A nanobody against a Campylobacter DUF1353 protein

The target is a DUF1353 domain-containing protein from Campylobacter: MSLNVTPLCENRYELTRDFEILGITIPKGYKTNGANIPRIFYIFYPPFIPKYLKAIVLHDYLCDLSDQTIPNDKFKSKSEGFKFADLKLKEALRECGAGAFTQNLFYICVRIYHKLKYGGEK

The starting binder is a nanobody: ELQLVESGGGLVQAGGSLTVSCAASGFISDNDLMGWSRQAPGKERELVAYIVSDSGTDTEDTVKGRFTISRDNAKNTLYLQMNSLKPEDTAMYYCARNRLGDPDGVYWGQGTQVTVSG

Structure prediction before any mutation:
């Protein structure tokens, strides 16, 4: 399914129609802001790399849902929701043609970021 | 405050080997993501290898099996061993460091030139 977006401002896009990837539907009007992609990616990859934009949009959406709606019927902790989102990022990158190097780098970075932000230390 | 200084670059014949080093002036943590990027003239900088203690190491496909990243935290030094060098490996090689708990903690070295003549 094609991703259809319009730019809003630097590093922000809005979906102009529903988009489905990995069996997950992201609704028209969803605004993605890259907030769930750590700045570390900007030293290795430009923000919102066109080839991987579908995966980044999915990940932003799932992270935003986790932050805004958990606890919910599916997940009882935000940590569980973010782990699901981070794993889906890896799967979506593979669907976009990313090799294992790229898949693992993105996954490692987002996992460490979410563990530090929502981990049980201190 | 944090400085990264690359060294060990130079001219090498195709098929040869070279080790580049990156000395950090500050303490290196096992939780730091460190890596080597390279930039050929007129091209975008690209990551070729990274290391994180909890997740290990990896190398980009075009250098896999030829390049090995490692670090010695006691010496505050990151290494890239480059074997079976090809002319397309010619680039400025930059060491990079990011503290994953610090969104502004991205650090670069000045780079060391590697030139592979064929």
């Amino acid at each position: 399914m094609s991703l259809n977006v319009t730019p809003l401002c630097e590093n922000r896009y809005e979906l102009t129609r529903d988009f489905e990837i990995l069996g997950i539907t992201i609704p028209k009007g969803y605004k993605t802001n890259g907030a769930n992609i750590p700045r570390i990616f900007y030293i290795f990859y430009p923000p919102f790399i066109p080839k991987y934009l579908k995966a980044i949009v999915l990940h932003d959406y799932l992270c935003d849902l986790s932050d805004q709606t958990i606890p919910n019927d599916k997940f009882k902790s935000k940590s569980e929701g973010f782990k699901f989102a981070d794993l889906k990022l890896k799967e979506a990158l593979r669907e976009c043609g990313a090799g294992a190097f790229t898949q693992n780098l993105f996954y490692i970075c987002v996992r460490i970021y979410h563990k530090l932000k929502y981990g049980g230390e201190k | 405050e944090l400085q990264l200084v690359e060294s060990g670059g130079g001219l090498v014949q195709a098929g040869g080997s070279l080790t580049v080093s990156c000395a950090a002036s500050g303490f290196i943590s096992d939780n730091d993501l460190m890596g080597w990027s390279r930039q050929a003239p007129g091209k975008e900088r690209e990551l070729v290898a990274y290391i994180v203690s909890d997740s290990g190491t990896d190398t980009e496909d075009t250098v896999k099996g030829r390049f090995t990243i490692s670090r010695d935290n006691a010496k505050n030094t990151l290494y890239l061993q480059m074997n079976s060098l090809k002319p397309e490996d010619t680039a400025m090689y930059y060491c990079a460091r990011n503290r994953l708990g610090d969104p502004d903690g991205v650090y670069w070295g000045q780079g060391t030139q590697v030139t592979v003549s064929g």

The site is largely helical and hydrophobic. The nanobody's CDR2 lies against target Phe101, Leu105, Ile108 and Ile112, while CDR1, CDR3 and the framework cover target Ile40, Ile43 and Phe44, beside the positively charged Arg39. Numbering is sequential along each chain, and residues belong to the binder unless assigned to the target. All structures and outcomes here are computed predictions, untested by experiment. Each mutant is built on and compared with the current lead, initially the starting binder.

The first mutant changes Thr59 to Tyr, at a CDR2 position that grazes target Phe101. Against the target, it shows essentially no change in predicted affinity and is set aside. The tyrosine also only brushes that ring, which suggests a peripheral position.

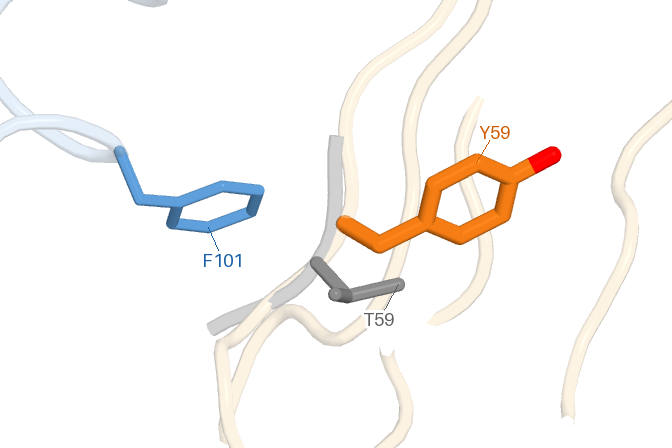
Thr59 to Tyr near target Phe101, with the old side chain gray, the new one orange and the target blue. The close-ups each come from a single predicted structure, whose polar contacts are dashed; the description keeps to bonds found in a majority of the models.

In CDR1, Asn31 to Ile replaces a residue with no stable target contact. Swapping in isoleucine is expected to leave a weaker binder. No reliable complex emerges, so contacts cannot explain the loss.

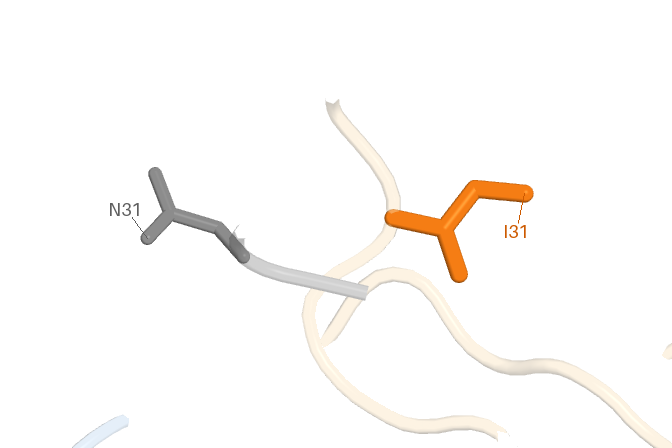
Asn31 to Ile, laid onto the earlier design's pose, with no target residue close enough to draw.

In CDR3, Pro103 to Leu replaces a residue that just reaches target Arg39. Modelled in the complex, this mutant is seemingly a stronger binder, and it becomes the current lead. Leucine packs against target Asn36, Ile37, Pro38 and Tyr113, and its backbone hydrogen-bonds to that of target Arg39. The gain probably reflects both the added packing and a backbone freed from the proline ring.

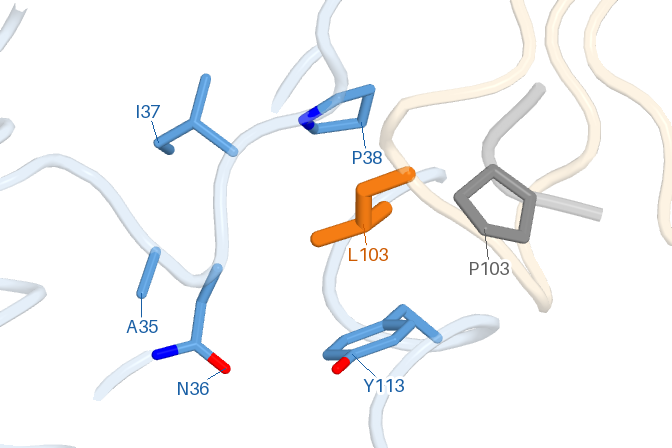
Pro103 to Leu beside target Asn36, Ile37, Pro38 and Tyr113.

The next mutant combines Asn31 to Ile, Gly101 to Leu and Leu103 back to Pro. In the current lead, Asn31 touches target Ile112 and Leu116, and Gly101 skims target Tyr113 and Leu116. The result is a predicted loss in affinity. Leu101 reaches target Tyr113, Leu116 and Lys117, but proline gives up the packing and backbone bond at 103, which probably matter more.

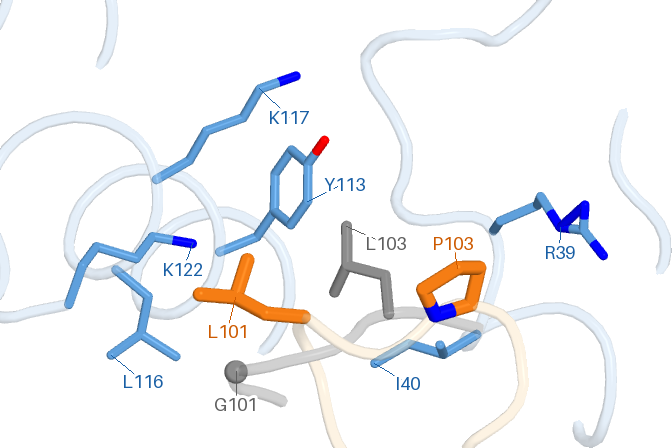
Leu103 to Pro and Gly101 to Leu near target Arg39, Tyr113, Leu116 and Lys117, with the old binder laid onto the new pose.

Leu103 to Val with Asp104 to Glu alters the residue against target Asn36 to Pro38 and its neighbour, here only loosely in touch with target Arg39. Swapping in the pair is predicted to weaken binding. Glu104 remains loosely engaged, while valine, perhaps too short, loses the packing and the backbone bond.

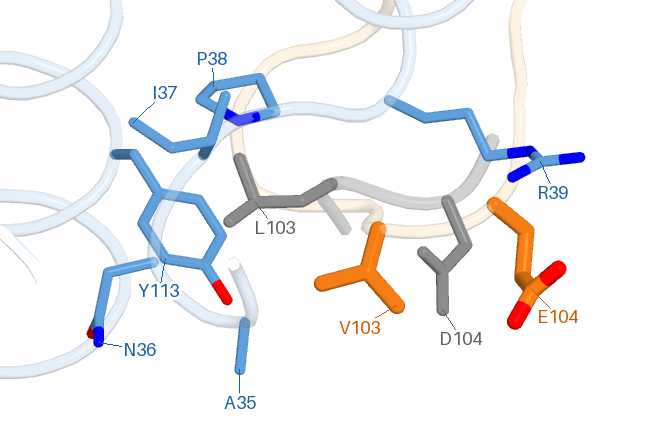
Leu103 to Val and Asp104 to Glu beside target Ala35 to Arg39 and Tyr113.

Val52 to Tyr, at a CDR2 position resting on target Ile108 and Ile112, comes with Leu103 to Ile. The modelled mutant appears to bind more weakly. Ile103 keeps the backbone bond but loses target Asn36, and Tyr52 loses target Ile112. Either change of shape could be responsible.

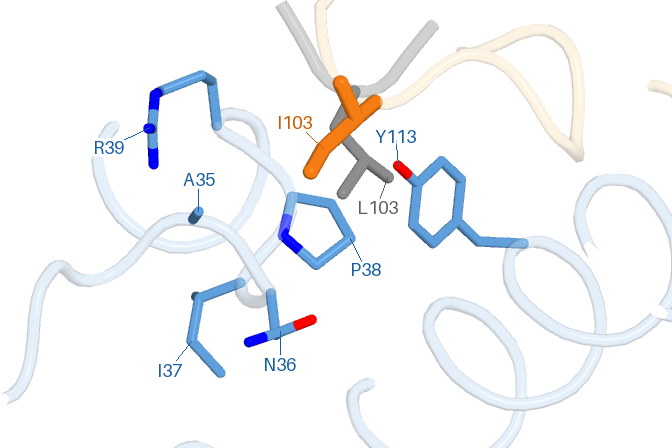
Leu103 to Ile beside target Ala35 to Arg39 and Tyr113.

Gly56 to Ile and Gly101 to Asp replace a CDR2 glycine with no lasting contact and the CDR3 glycine near target Tyr113 and Leu116. This mutant shows a computed gain in affinity and becomes the current lead. Ile56 grazes target Ile108, and Asp101 grazes target Leu116 and Lys117. Attraction to the lysine may help, but such light contacts leave the gain largely unexplained.

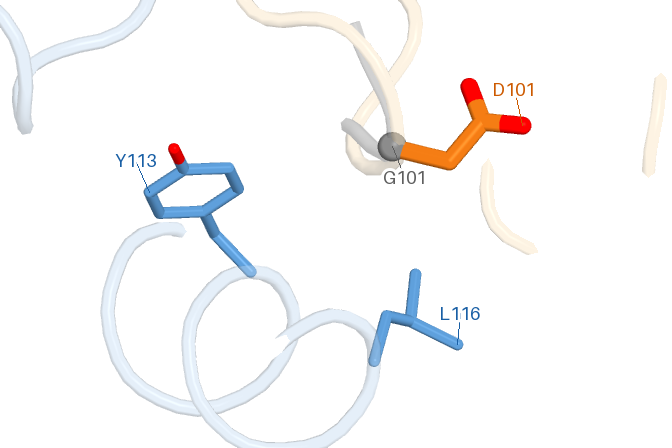
Gly101 to Asp near target Tyr113 and Leu116.

Another mutant joins Asp58 to Gly, Asn98 to Thr and Leu103 to Pro. Asp58 lies on target Phe101, while Asn98, in CDR3, touches target Pro38 and Ile40 and hydrogen-bonds to the backbone of target Arg39 and Ile40. Swapping in all three is expected to leave a far weaker binder. Thr98 loses contact, Gly58 nearly does, and Pro103 has a hydrogen bond to target Arg39 but none of leucine's packing. The losses probably compound.

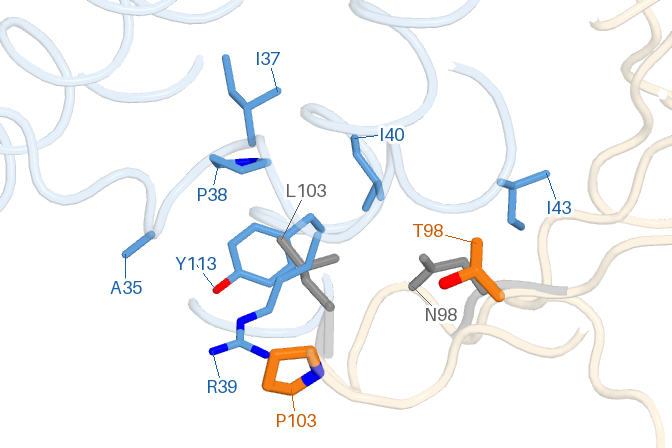
Leu103 to Pro and Asn98 to Thr near target Ile37 to Ile40 and Tyr113.

Asn98 to Ala alone removes the amide bonded to the target backbone. In the modelled complex, the mutant is seemingly a weaker binder. Alanine touches target Ile43 instead, but a methyl group cannot hydrogen-bond, which suggests that polarity is useful here despite the hydrophobic surroundings.

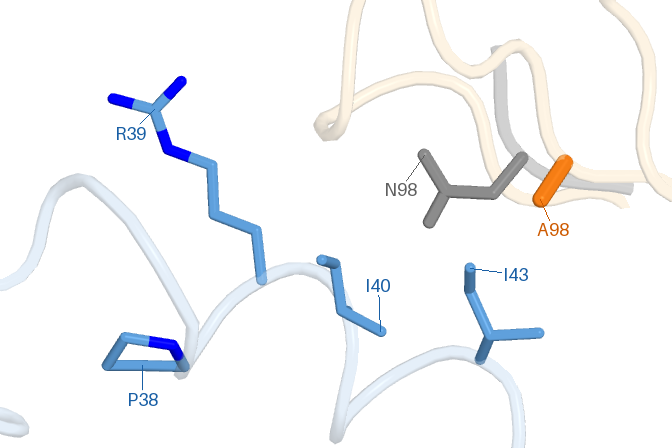
Asn98 to Ala among target Pro38, Arg39, Ile40 and Ile43.

Leu33 to Ile, Ser53 to Ile and Leu103 to Phe span all three CDRs. Leu33 touches target Phe41, Leu105 and Cys109, and Ser53 scarcely reaches target Ile112. The outcome is a predicted gain in affinity, and all three pass into the current lead. Ile33 trades target Phe41 for Ile40, Ile53 settles on target Ile112, and Phe103 keeps leucine's partners and backbone bond. Fuller hydrophobic packing is a plausible cause, though no single substitution can take the credit.

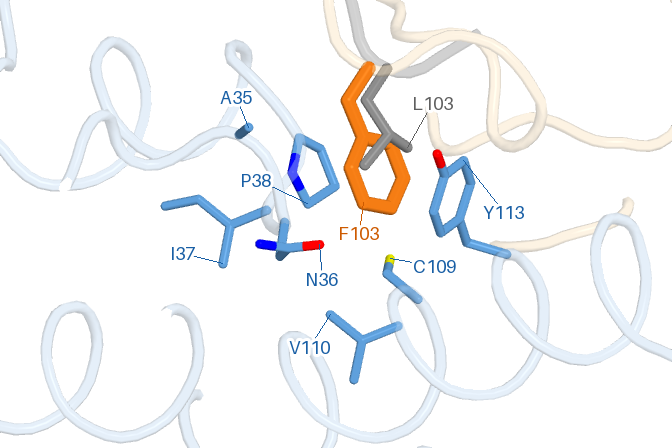
Leu103 to Phe beside target Asn36, Ile37, Pro38 and Tyr113.

Asp104 to Tyr replaces a residue that now forms a salt bridge with target Arg39. Swapping in tyrosine is predicted to weaken binding greatly. It lies against the arginine and hydrogen-bonds to the backbone of target Ala35, apparently a poor exchange for the charge pair.

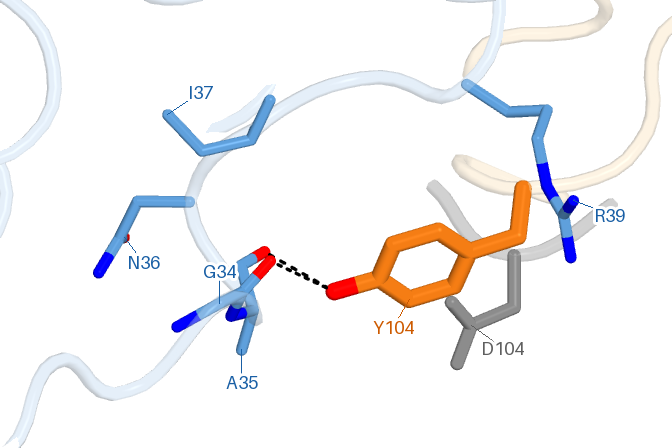
Asp104 to Tyr near target Ala35, Asn36 and Arg39.

Asp58 to Tyr and Asp104 to Ser replace the acids at target Phe101 and Arg39, respectively. Modelled with the target, the mutant seems a far weaker binder. Its placement is too uncertain for contacts to be read, although serine could not keep the salt bridge.

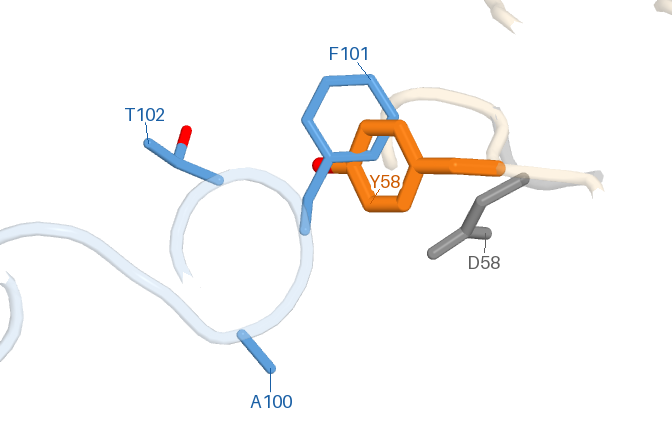
Asp58 to Tyr, laid onto the earlier design's pose, near target Ala100, Phe101 and Thr102.

Asp104 to Ser by itself isolates the change opposite target Arg39. It brings a large loss in predicted affinity. Serine finds no stable partner. Since small and large neutral residues both fare badly, the missing charge is the likely cause.

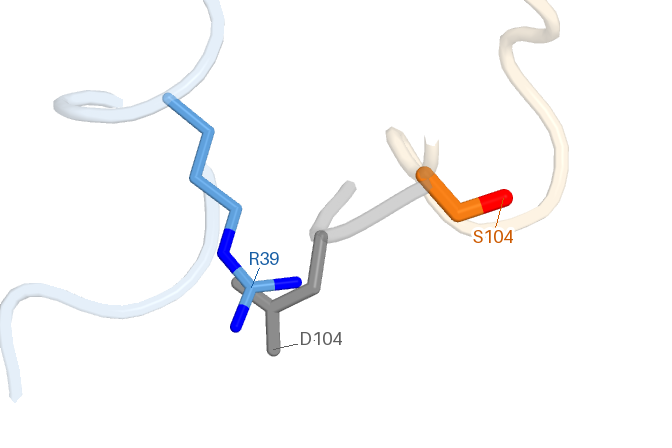
Asp104 to Ser near target Arg39.

Ala96 to Trp, Phe103 to Glu and Asp104 to Glu alter CDR3 contacts with target Ile40, Asn36 to Pro38, and Arg39, respectively. Swapping in this set is expected to leave a much weaker binder. Trp96 still touches target Ile40, but neither glutamate engages. A charge at 103 probably suits the nonpolar surface poorly, and keeping an acid at 104 does not rescue the combination.

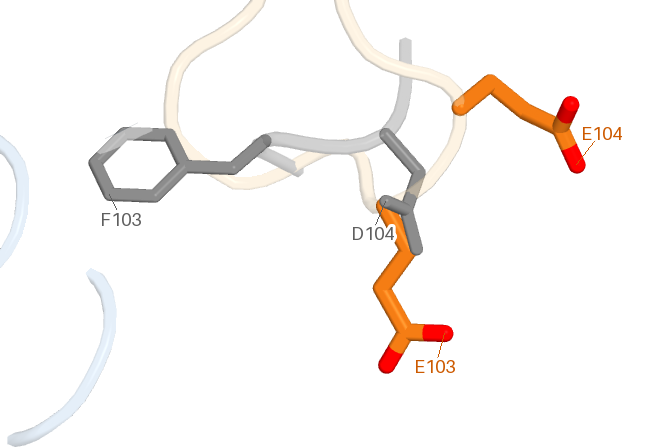
Phe103 to Glu and Asp104 to Glu, with the old binder laid onto the new pose and no target residue close enough to draw.

Asn31 to Leu and Leu100 to Ile accompany Phe103 to Lys. Asn31 rests on target Leu116, and Leu100 on target Cys109 and Ile112. As modelled, the mutant is seemingly a weaker binder. Leu31 keeps its partner and Ile100 shifts to target Ile112 and Tyr113, but Lys103 disengages, again suggesting that charge is unwelcome there.

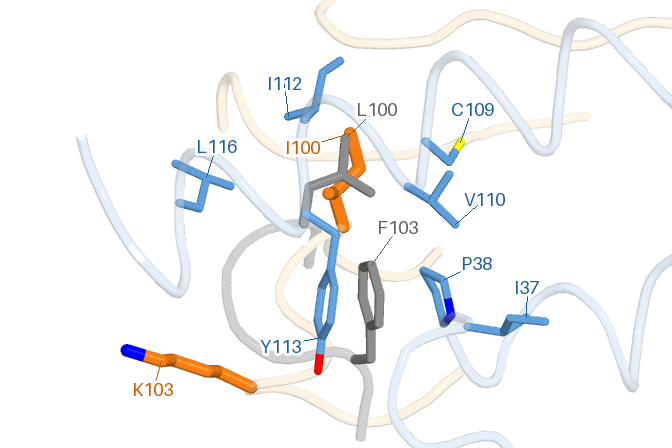
Leu100 to Ile and Phe103 to Lys near target Ile37, Pro38, Cys109, Ile112 and Tyr113.

Asn31 to Ile and Ile33 to Val change CDR1, where the former touches target Leu116 and the latter target Ile40, Leu105 and Cys109. The pair gives a predicted gain in affinity and joins the current lead. Ile31 stays on target Leu116 and Val33 keeps only target Cys109, so the contacts do not explain the gain. Isoleucine may suit its leucine neighbour, but the earlier losses with Ile31 imply that any benefit depends on context.

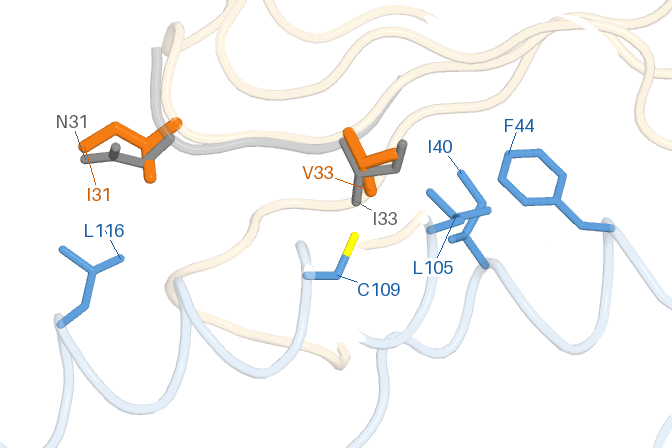
Ile33 to Val and Asn31 to Ile near target Ile40, Leu105, Cys109 and Leu116.

Tyr50 to Glu, Ile53 to Phe and Arg97 to Gly come together. Tyr50 covers target Phe101 and Leu105, Ile53 meets target Ile112, and Arg97 brushes target Ile40. Swapping in the three is predicted to leave a far weaker binder. No dependable complex results. Placing a charge against a hydrophobic helix is one possible cause, but the substitutions cannot be separated.

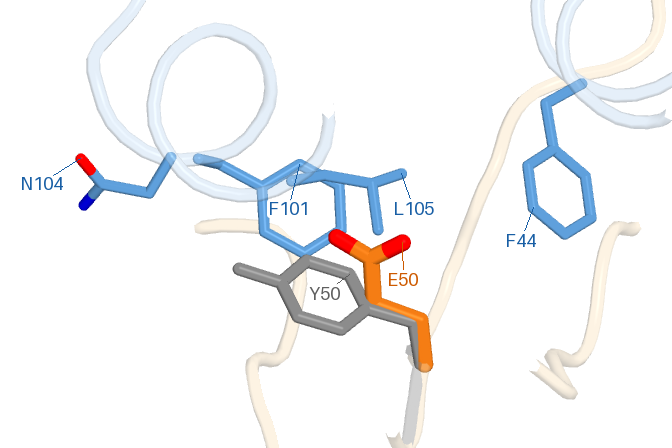
Tyr50 to Glu, laid onto the earlier design's pose, near target Phe44, Phe101, Asn104 and Leu105.

The highest-ranked design carries Ile31, Val33, Ile53, Ile56, Asp101 and Phe103, and is predicted to bind far better than the start: ELQLVESGGGLVQAGGSLTVSCAASGFISDIDVMGWSRQAPGKERELVAYIVIDSITDTEDTVKGRFTISRDNAKNTLYLQMNSLKPEDTAMYYCARNRLDDFDGVYWGQGTQVTVSG

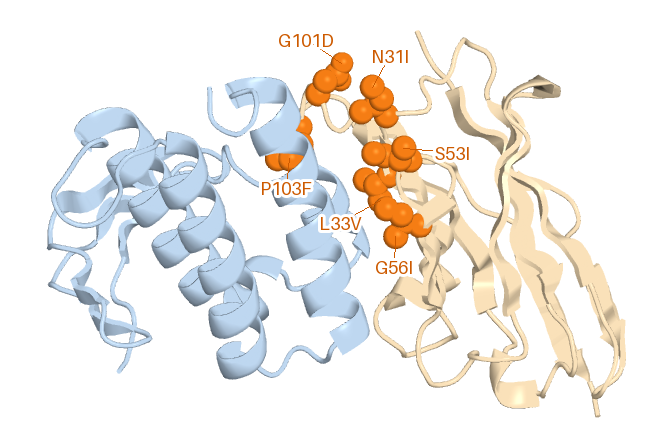
The final complex, with the target pale blue, the binder pale orange and side chains that differ from the start as orange spheres.

The predictions favor a CDR3 that holds target Asn36 to Ile40 in three ways: leucine or phenylalanine at 103 for packing and a backbone hydrogen bond, asparagine at 98 to bond with the target backbone, and aspartate at 104 to pair with target Arg39. Around this core they favor mostly hydrophobic cover for the helices, with Leu47 and Tyr50 on target Phe101, Val52 and Ile56 on target Ile108, Ile53 and Leu100 on target Ile112, and Val33 and Ile31 on target Cys109 and Leu116. The individual worth of these outer contacts is less certain.

The predictions disfavor proline at 103, loss of the amide at 98 and neutral residues at 104. On the weaker evidence of combined substitutions, they also argue against charged or beta-branched residues at 103, an acid at 50 and aromatic bulk at 52 or 53.